Researcher: The target is a KaiB domain-containing protein from an Acidobacteriota bacterium: MLLRRILRLVHPRPAVGKTRIELVLYVSAASSHTATARRNCEALLARFDQRRVRFEVCDISRHPDRAESDGICFTPVLMKKRPLPRAYVIGDLSNTAALMDLLVSCGVDPLR

The starting binder is a nanobody, numbered sequentially along its chain: DVQLVESGGGLVNPGGSLRLSCAASGRTSSSDDYGWFRQAPGKEREFVVAISGGGLINDAVSLEGRFTISRDNAKNTVYLQINSLRPEDTAVYYCASSSDLPISRREDPNAYDYWGQGTLVTVSS

A model of the two together, with the target as the first chain:
């Protein structure tokens, strides 16, 4: 029953002609919205082909230099850093419309 | 057709803050995209920040996060919060709108169908 692992070994190809998108969710340990934002973001991303998405979470209280270099004035913020132009959504992602718009606009296919 | 009216411009000191409003009327939709642009004397119109109908925001990285857009669909109004004002922020600020702009076109002033008359922001010494 691990035919899925054999098929993975036979068909390990990157998306030809499509680039991965780079998403960073900026959060703060002081924010009560952090857990909600992470949960909502991960739940939505699970419905899309994550081989097209490079996702990380950045706690700006632990990485203030990244917050300054990326111009982060709010948390939580979900930011697409690549491909340019950059785009972001402020808030806990309880409304999923912006993240859906982002993923579809970048050609990230939903899972069936 | 859509009509856009900006307000809230004025004279402010460096380091100050200002909030601009863009009231939209006519054939509007909560799915419309809005952008803020500015034009300083003798310069081309410059992208500042945009927001999609779903809330996705694009901003000009050169402005260092000092410009924040928001929208209130119940009031059919879009806002621009300008912080840490500098003399080089002196410009006429324009609100623009269009529908169904792909993310790659939201920074392009030529992609927007409707424009307000602008509101002047002057940052003194």
């Amino acid at each position: 029953m691990l035919l899925r692992r054999i098929l993975r070994l036979v068909h390990p190809r990157p998306a030809v002609g499509k680039t991965r998108i780079e998403l960073v969710l900026y959060v703060s340990a002081a924010s009560s919205h952090t857990a909600t934002a992470r949960r909502n973001c991960e739940a939505l991303l699970a419905r899309f082909d994550q081989r097209r998405v490079r996702f990380e979470v950045c706690d700006i209280s632990r990485h203030p230099d990244r917050a300054e270099s990326d111009g982060i004035c709010f948390t939580p913020v979900l930011m697409k850093k690549r491909p340019l132009p950059r785009a972001y959504v402020i808030g806990d992602l309880s409304n999923t419309a912006a993240l859906m718009d982002l993923l579809v606009s970048c050609g990230v296919d939903p899972l069936r | 057709d859509v009509q856009l009216v900006e307000s809230g411009g004025g004279l402010v000191n460096p380091g100050g803050s200002l909030r601009l409003s863009c009231a939209a009327s006519g054939r509007t939709s909560s799915s419309d995209d809005y952008g803020w642009f500015r034009q300083a004397p003798g310069k081309e119109r410059e992208f500042v920040v945009a927001i999609s109908g779903g809330g996705l925001i694009n901003d000009a990285v050169s402005l260092e996060g000092r410009f924040t857009i928001s929208r209130d669909n119940a009031k059919n109004t879009v806002y621009l919060q300008i912080n840490s004002l500098r003399p080089e922020d002196t410009a006429v600020y324009y609100c623009a709108s269009s529908s169904d702009l792909p993310i790659s076109r939201r920074e392009d002033p030529n992609a927007y169908d409707y424009w307000g008359q602008g509101t002047l922001v002057t940052v003194s010494s």

Where does it sit?

Modeller: Its CDR2 lies along the target strand around Tyr88 and reaches Arg86 in the preceding loop, while CDR3 meets the helix carrying Asp101, Leu102 and Ser105. All structures and binding effects here are computed, not measured.

Researcher: The binder's Leu56, in CDR2, rests against target Ala87, Tyr88 and Leu102. Would Leu56Arg make binding worse or better?

Modeller: Far worse, by prediction. No reliable pose emerges, probably because a long, charged side chain suits this hydrophobic patch poorly.

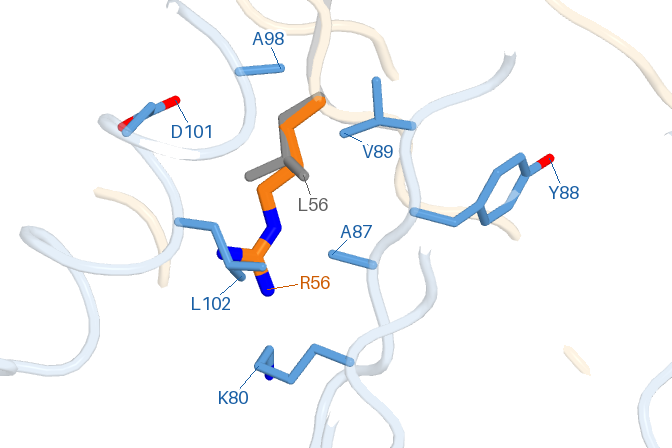
Leu56Arg overlaid on the baseline pose near target Ala87, Tyr88 and Leu102, with the old side chain gray, the new one orange and target residues blue. These views use one predicted model apiece and draw its polar contacts as dashes; some don't hold up in repeat predictions, and the text doesn't count them.

Researcher: Consider Ser52Ile/Gly54Thr/Leu56Phe/Arg106Ser. Besides Leu56's packing, CDR2's Ser52 grazes target Asp101, Gly54 grazes Ala97 and Ala98, and CDR3's Arg106 forms a salt bridge with Asp101. Which way does binding move?

Modeller: Sharply downward, most likely, with no dependable placement. Extra bulk may crowd CDR2, but no single substitution can be blamed.

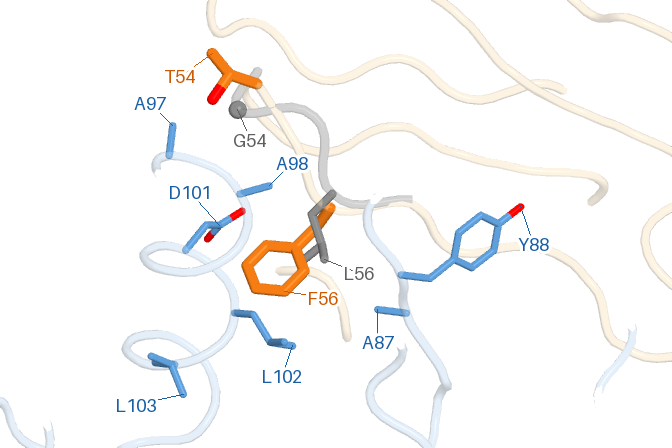
Leu56Phe and Gly54Thr overlaid on the baseline pose near target Tyr88, Ala98 and Leu102.

Researcher: CDR2's Ile57 hydrogen-bonds backbone to backbone with target Tyr88 and packs against Tyr88 and Ile90. Would you keep Ile57Thr or drop it?

Modeller: Drop it; predicted binding suffers badly and the pose becomes uncertain. Threonine is branched like isoleucine, but probably too small and polar to cover those hydrophobic side chains.

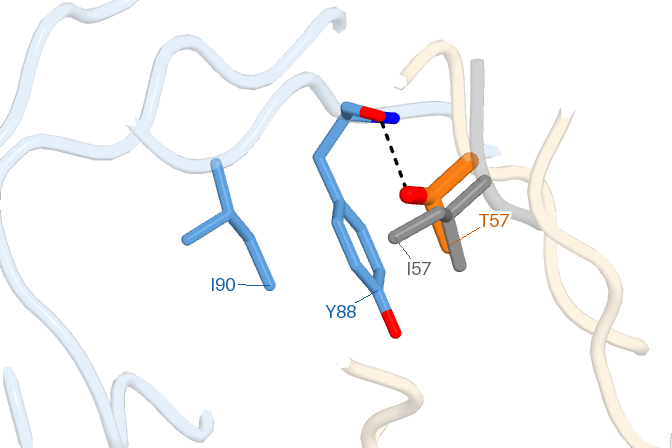
Ile57Thr beside target Tyr88 and Ile90.

Researcher: Tell me if Ile57Phe, facing the same residues, compromises binding.

Modeller: Yes, severely, in the prediction. This candidate has no convincing pose, which suggests that shape matters here as well as hydrophobicity.

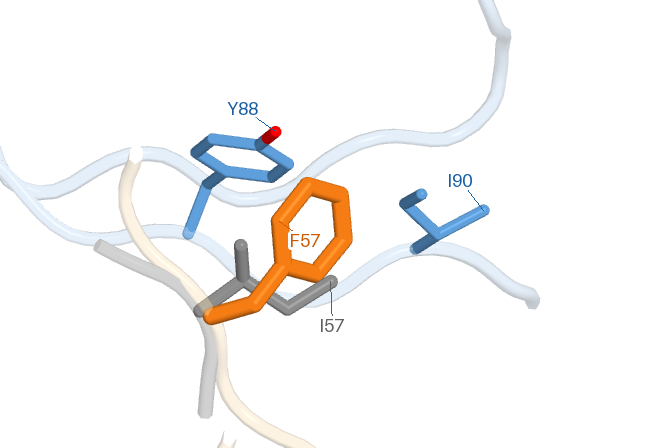
Ile57Phe overlaid on the baseline pose beside target Tyr88 and Ile90.

Researcher: CDR3's Glu107 only brushes target Pro85. Does Glu107Leu sacrifice binding strength?

Modeller: No, predicted strength improves, and this becomes the baseline. Leucine packs against Pro85, whose nonpolar ring plausibly prefers hydrocarbon to a carboxylate.

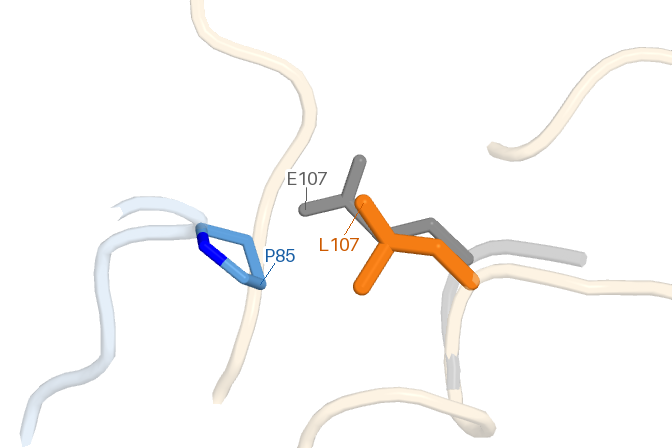
Glu107Leu beside target Pro85.

Researcher: CDR3's Asp100 has no lasting target contact. Would Asp100Arg make the binder worse or better?

Modeller: Better, as modelled, so it is carried forward. Arginine makes no lasting contact either, leaving the gain unexplained, though the charge reversal might suit the target's acidic Asp101.

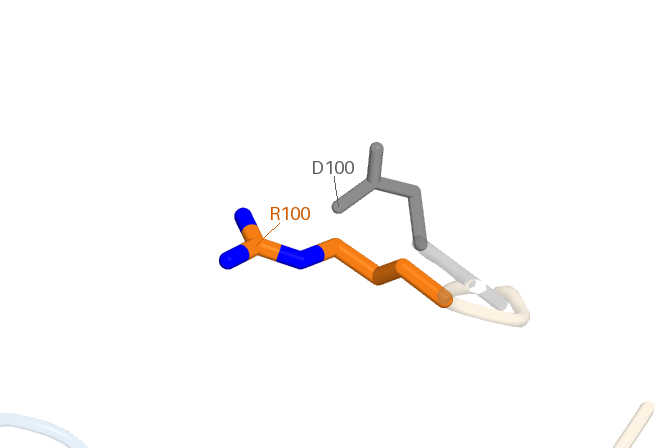
Asp100Arg, with no target residue close enough to draw.

Researcher: CDR1's Tyr34 has no regular partner on the target. If the baseline acquires Tyr34Phe, where does binding go?

Modeller: Probably nowhere, and the baseline stands. Phenylalanine also stays clear of the target, so the hydroxyl seems dispensable.

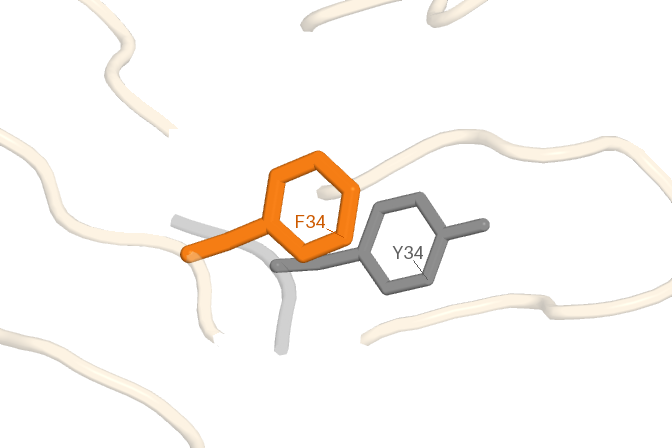
Tyr34Phe, with no target residue within drawing range.

Researcher: Back to the binder's Ile57, against target Tyr88 and Ile90. Keep or drop Ile57Val?

Modeller: Drop it; computed binding suffers. Valine retains the backbone bond and packing with Tyr88 but loses Ile90. Isoleucine's extra carbon apparently supplies the reach.

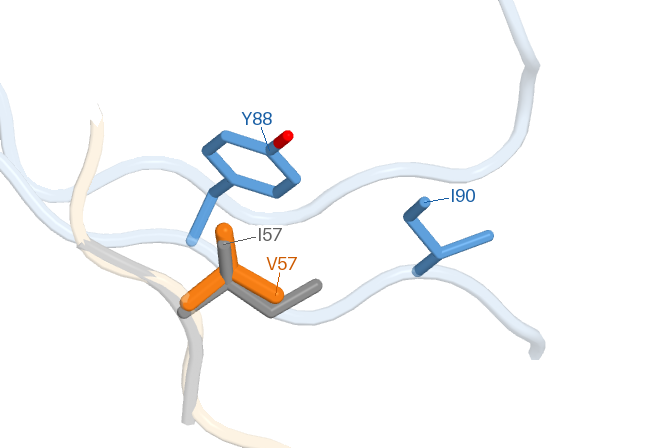
Ile57Val beside target Tyr88 and Ile90.

Researcher: The binder's Leu56 now touches target Ala98 as well as Ala87, Tyr88 and Leu102. Does Leu56His compromise binding?

Modeller: Yes, it is predicted to be heavily compromised, with no trustworthy pose. As with arginine, a polar side chain seems ill suited to the space between strand and helix.

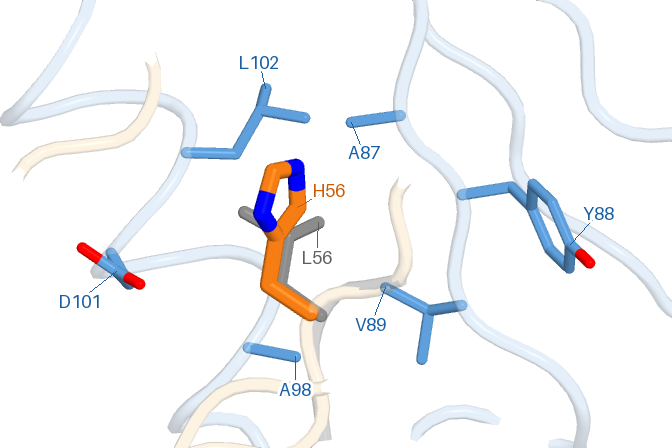
Leu56His overlaid on the baseline pose near target Ala87, Tyr88, Ala98 and Leu102.

Researcher: The binder's Leu107 leans on target Pro85. Does Leu107Val cost any strength?

Modeller: No, predicted strength is preserved, and leucine stays. Valine also packs on Pro85, so either aliphatic side chain appears sufficient.

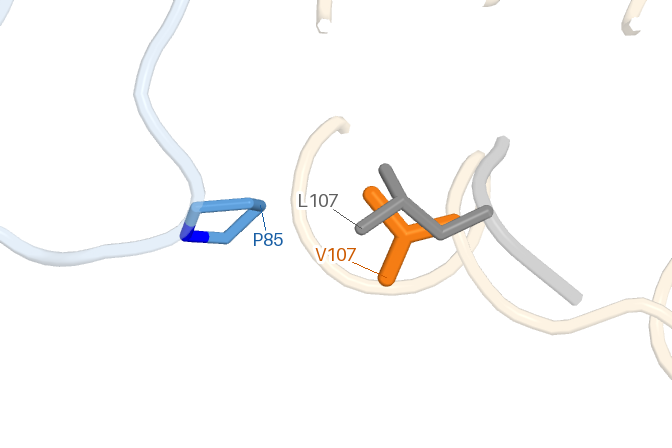
Leu107Val beside target Pro85.

Researcher: CDR2's Gly54 now makes a backbone hydrogen bond with the backbone of target Ala98. Would Gly54Pro be worse or better?

Modeller: Better, by prediction, and it joins the baseline. Proline packs against target Ala97 and Asp101, although that hydrogen bond goes and binder Leu56 loses touch with Ala98. The new packing, perhaps with a stiffer loop, seems to outweigh those losses.

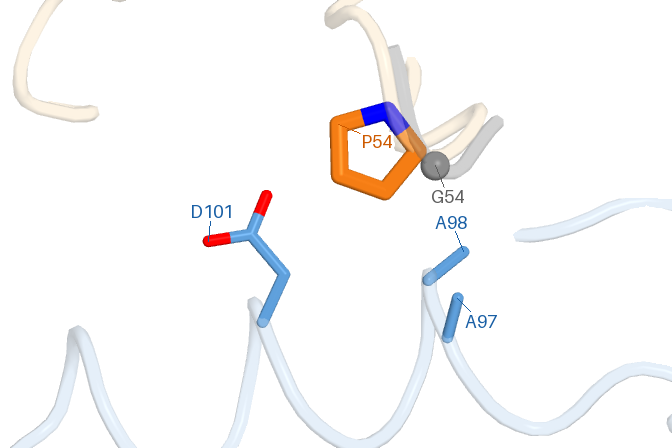
Gly54Pro beside target Ala97, Ala98 and Asp101.

Researcher: Ile57 still meets target Tyr88 and Ile90. If this newer baseline acquires Ile57Phe, which way does binding move?

Modeller: Steeply downward, most likely. This time phenylalanine keeps the backbone bond and both packing partners, so the contacts don't explain the drop. A rigid ring may touch the same residues yet fit them poorly.

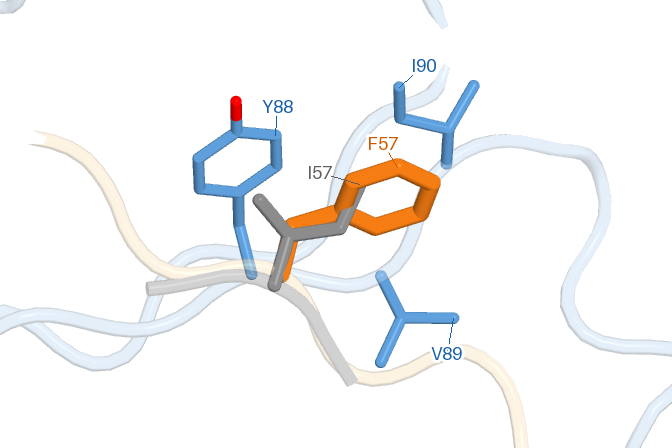
Ile57Phe beside target Tyr88, Val89 and Ile90.

Researcher: CDR3's Arg105 holds no steady contact with the target. Would you keep Arg105Lys?

Modeller: Either way; predicted binding doesn't shift, so arginine remains. Lysine preserves the charge and likewise finds no partner.

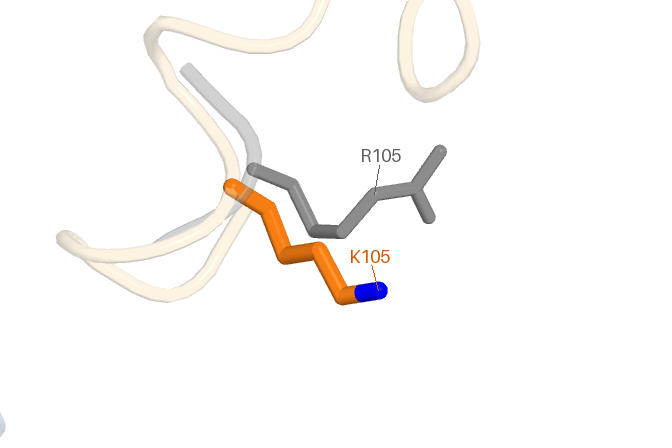
Arg105Lys, with no target residue near enough to show.

Researcher: In CDR2, Pro54 packs on target Ala97 and Asp101, Gly55 skims Tyr88 and Ala98, Ile57 holds Tyr88 and Ile90, and Asn58 hydrogen-bonds to Arg86's backbone. Tell me if Pro54Met/Gly55Asp/Ile57Glu/Asn58Val compromises binding.

Modeller: Yes, drastically, as modelled, and no credible pose remains. Glutamate puts charge against a hydrophobic surface, and valine's side chain cannot hydrogen-bond, but their effects can't be separated from the others.

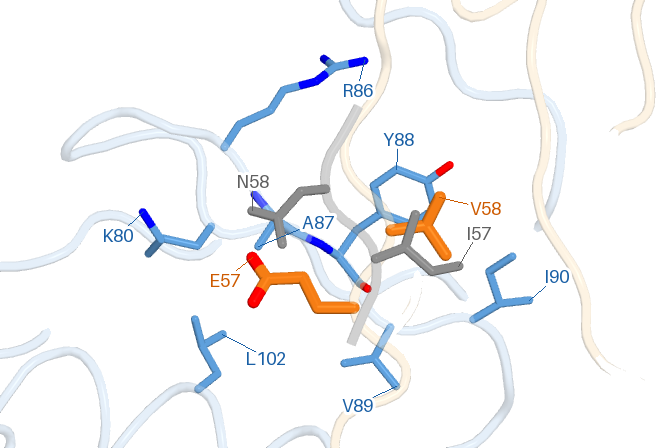
Ile57Glu and Asn58Val overlaid on the baseline pose near target Arg86, Tyr88 and Ile90.

Researcher: CDR2's Asp59 forms a salt bridge with target Arg86 and rests on Tyr88. Does Asp59Glu sacrifice strength?

Modeller: Yes, a great deal of predicted strength. Glutamate keeps the bridge and adds packing and a backbone bond with Arg86, but leaves Tyr88. Binder Asn58 loses its bond to Arg86, framework Val61 slides from Arg86 to Leu84 and Pro85, and Pro54 trades Asp101 for Ala98. The longer side chain seems to displace its neighbours.

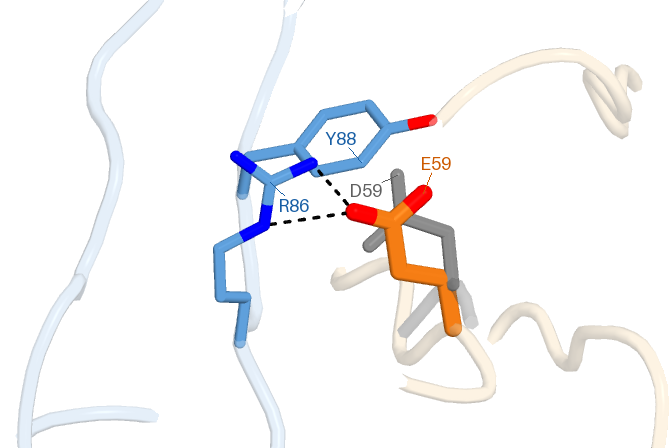
Asp59Glu beside target Arg86 and Tyr88.

Researcher: CDR3's Ser99 doesn't consistently touch the target. Would Ser99Glu be worse or better?

Modeller: Neither, by prediction, and the baseline is unchanged. Glutamate doesn't engage the target either.

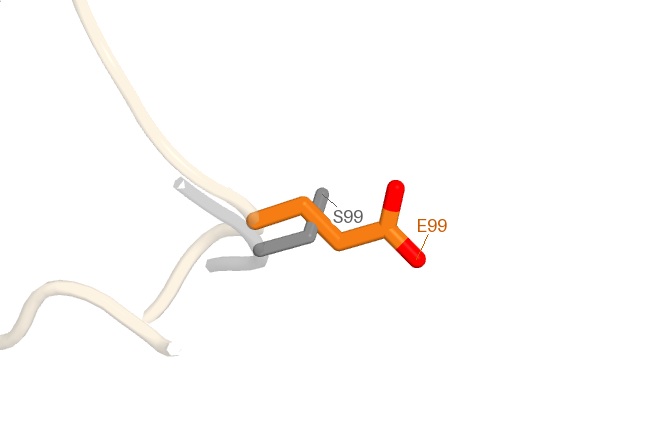
Ser99Glu, with no target residue close enough to draw.

Researcher: Take Ser99Glu/Ser104Asp/Arg106Gly/Pro109Glu, all in CDR3. Only Arg106 has a steady contact, its salt bridge with target Asp101. Where does binding go?

Modeller: Strongly upward, most likely, and all four enter the baseline. The pose shifts. Binder Asp104 forms a salt bridge with target Lys80, packs on Pro85 and Ser105, and hydrogen-bonds to Ser105. Glu99, Gly106 and Glu109 have no stable contacts, so the Arg106 bridge is gone.

In CDR2, Pro54 gains a backbone bond to target Asn95 and packing on Ala98, Leu56 reaches Asp101, and Asp59 leaves Tyr88. Asp104 is a plausible contributor, perhaps helped by glycine's flexibility, but only Ser99Glu appears alone, where it is neutral.

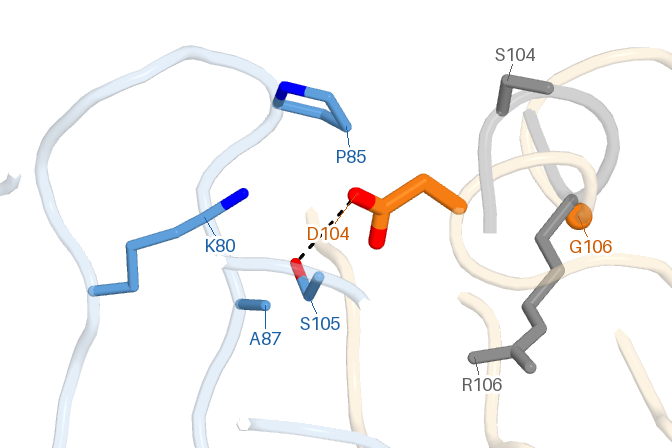
Ser104Asp and Arg106Gly near target Lys80, Pro85 and Ser105, with the old binder overlaid on the new pose.

Researcher: The binder's Arg105 still lacks a partner. Keep or drop Arg105Tyr?

Modeller: Either way; computed binding is about the same, so arginine stays. Tyrosine hydrogen-bonds to the backbone of target Arg8 and His11 and packs on Pro12. That N-terminal stretch may be too mobile for these contacts to add much.

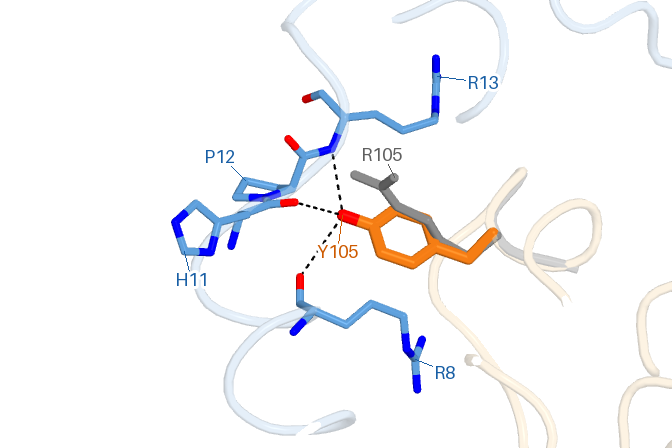
Arg105Tyr beside target Arg8, His11 and Pro12.

Researcher: CDR3's Tyr112 makes no persistent target contact. Does Tyr112Trp compromise binding?

Modeller: Yes, greatly, in the prediction, so tyrosine stays. Tryptophan gains no contact, while binder Ile103 loses target Asp101 and Val104, and binder Asp104 loses its bridge to Lys80. The larger ring probably reshapes CDR3.

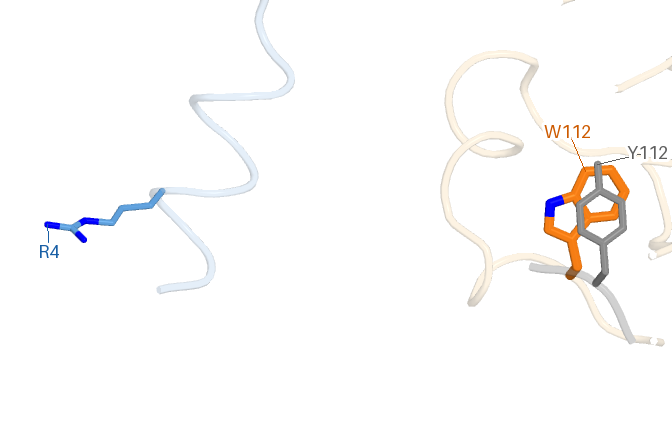
Tyr112Trp near target Arg4.

Researcher: Which design comes out best overall?

Modeller: The one carrying Gly54Pro/Ser99Glu/Asp100Arg/Ser104Asp/Arg106Gly/Glu107Leu/Pro109Glu: DVQLVESGGGLVNPGGSLRLSCAASGRTSSSDDYGWFRQAPGKEREFVVAISGPGLINDAVSLEGRFTISRDNAKNTVYLQINSLRPEDTAVYYCASSERLPIDRGLDENAYDYWGQGTLVTVSS

It is predicted to bind far better than the start, with a confidently modelled interface. In it, binder Arg100 forms a salt bridge with target Asp101, and Ser52 hydrogen-bonds to the same residue.

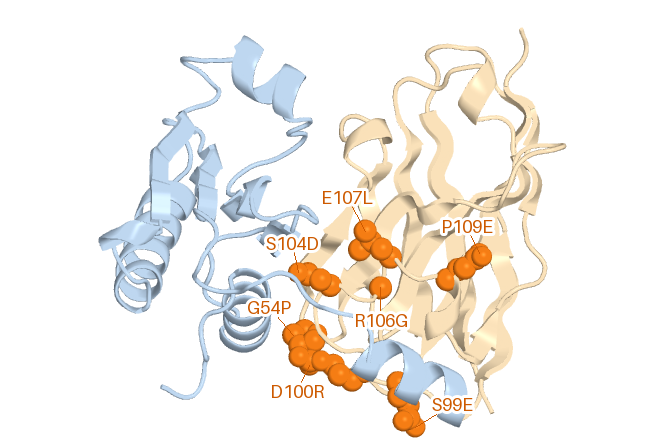
The whole final complex, with the target pale blue, the binder pale orange and side chains that differ from the start as orange spheres.

Researcher: What does this target want from a binder?

Modeller: The predictions favor a closely fitted CDR2. That means leucine at 56 between the target's strand and helix, isoleucine at 57 spanning Tyr88 and Ile90, and proline at 54 against the helix. Asn58 and the short acidic Asp59 hold target Arg86, while framework Val61 and Thr68 rest on Arg86 and Phe74 respectively.

In CDR3, they favor arginine at 100 and an aliphatic residue at 107 for target Pro85. The best model also has Ile103 against the helix and Asp104 paired with target Lys80, though neither is tested alone. Binder positions 34, 99 and 105 tolerate the substitutions tried.

They argue against polar or charged residues at 56, smaller, polar or aromatic ones at 57, a longer acid at 59, and tryptophan at 112, which appears to disturb the interface without touching the target.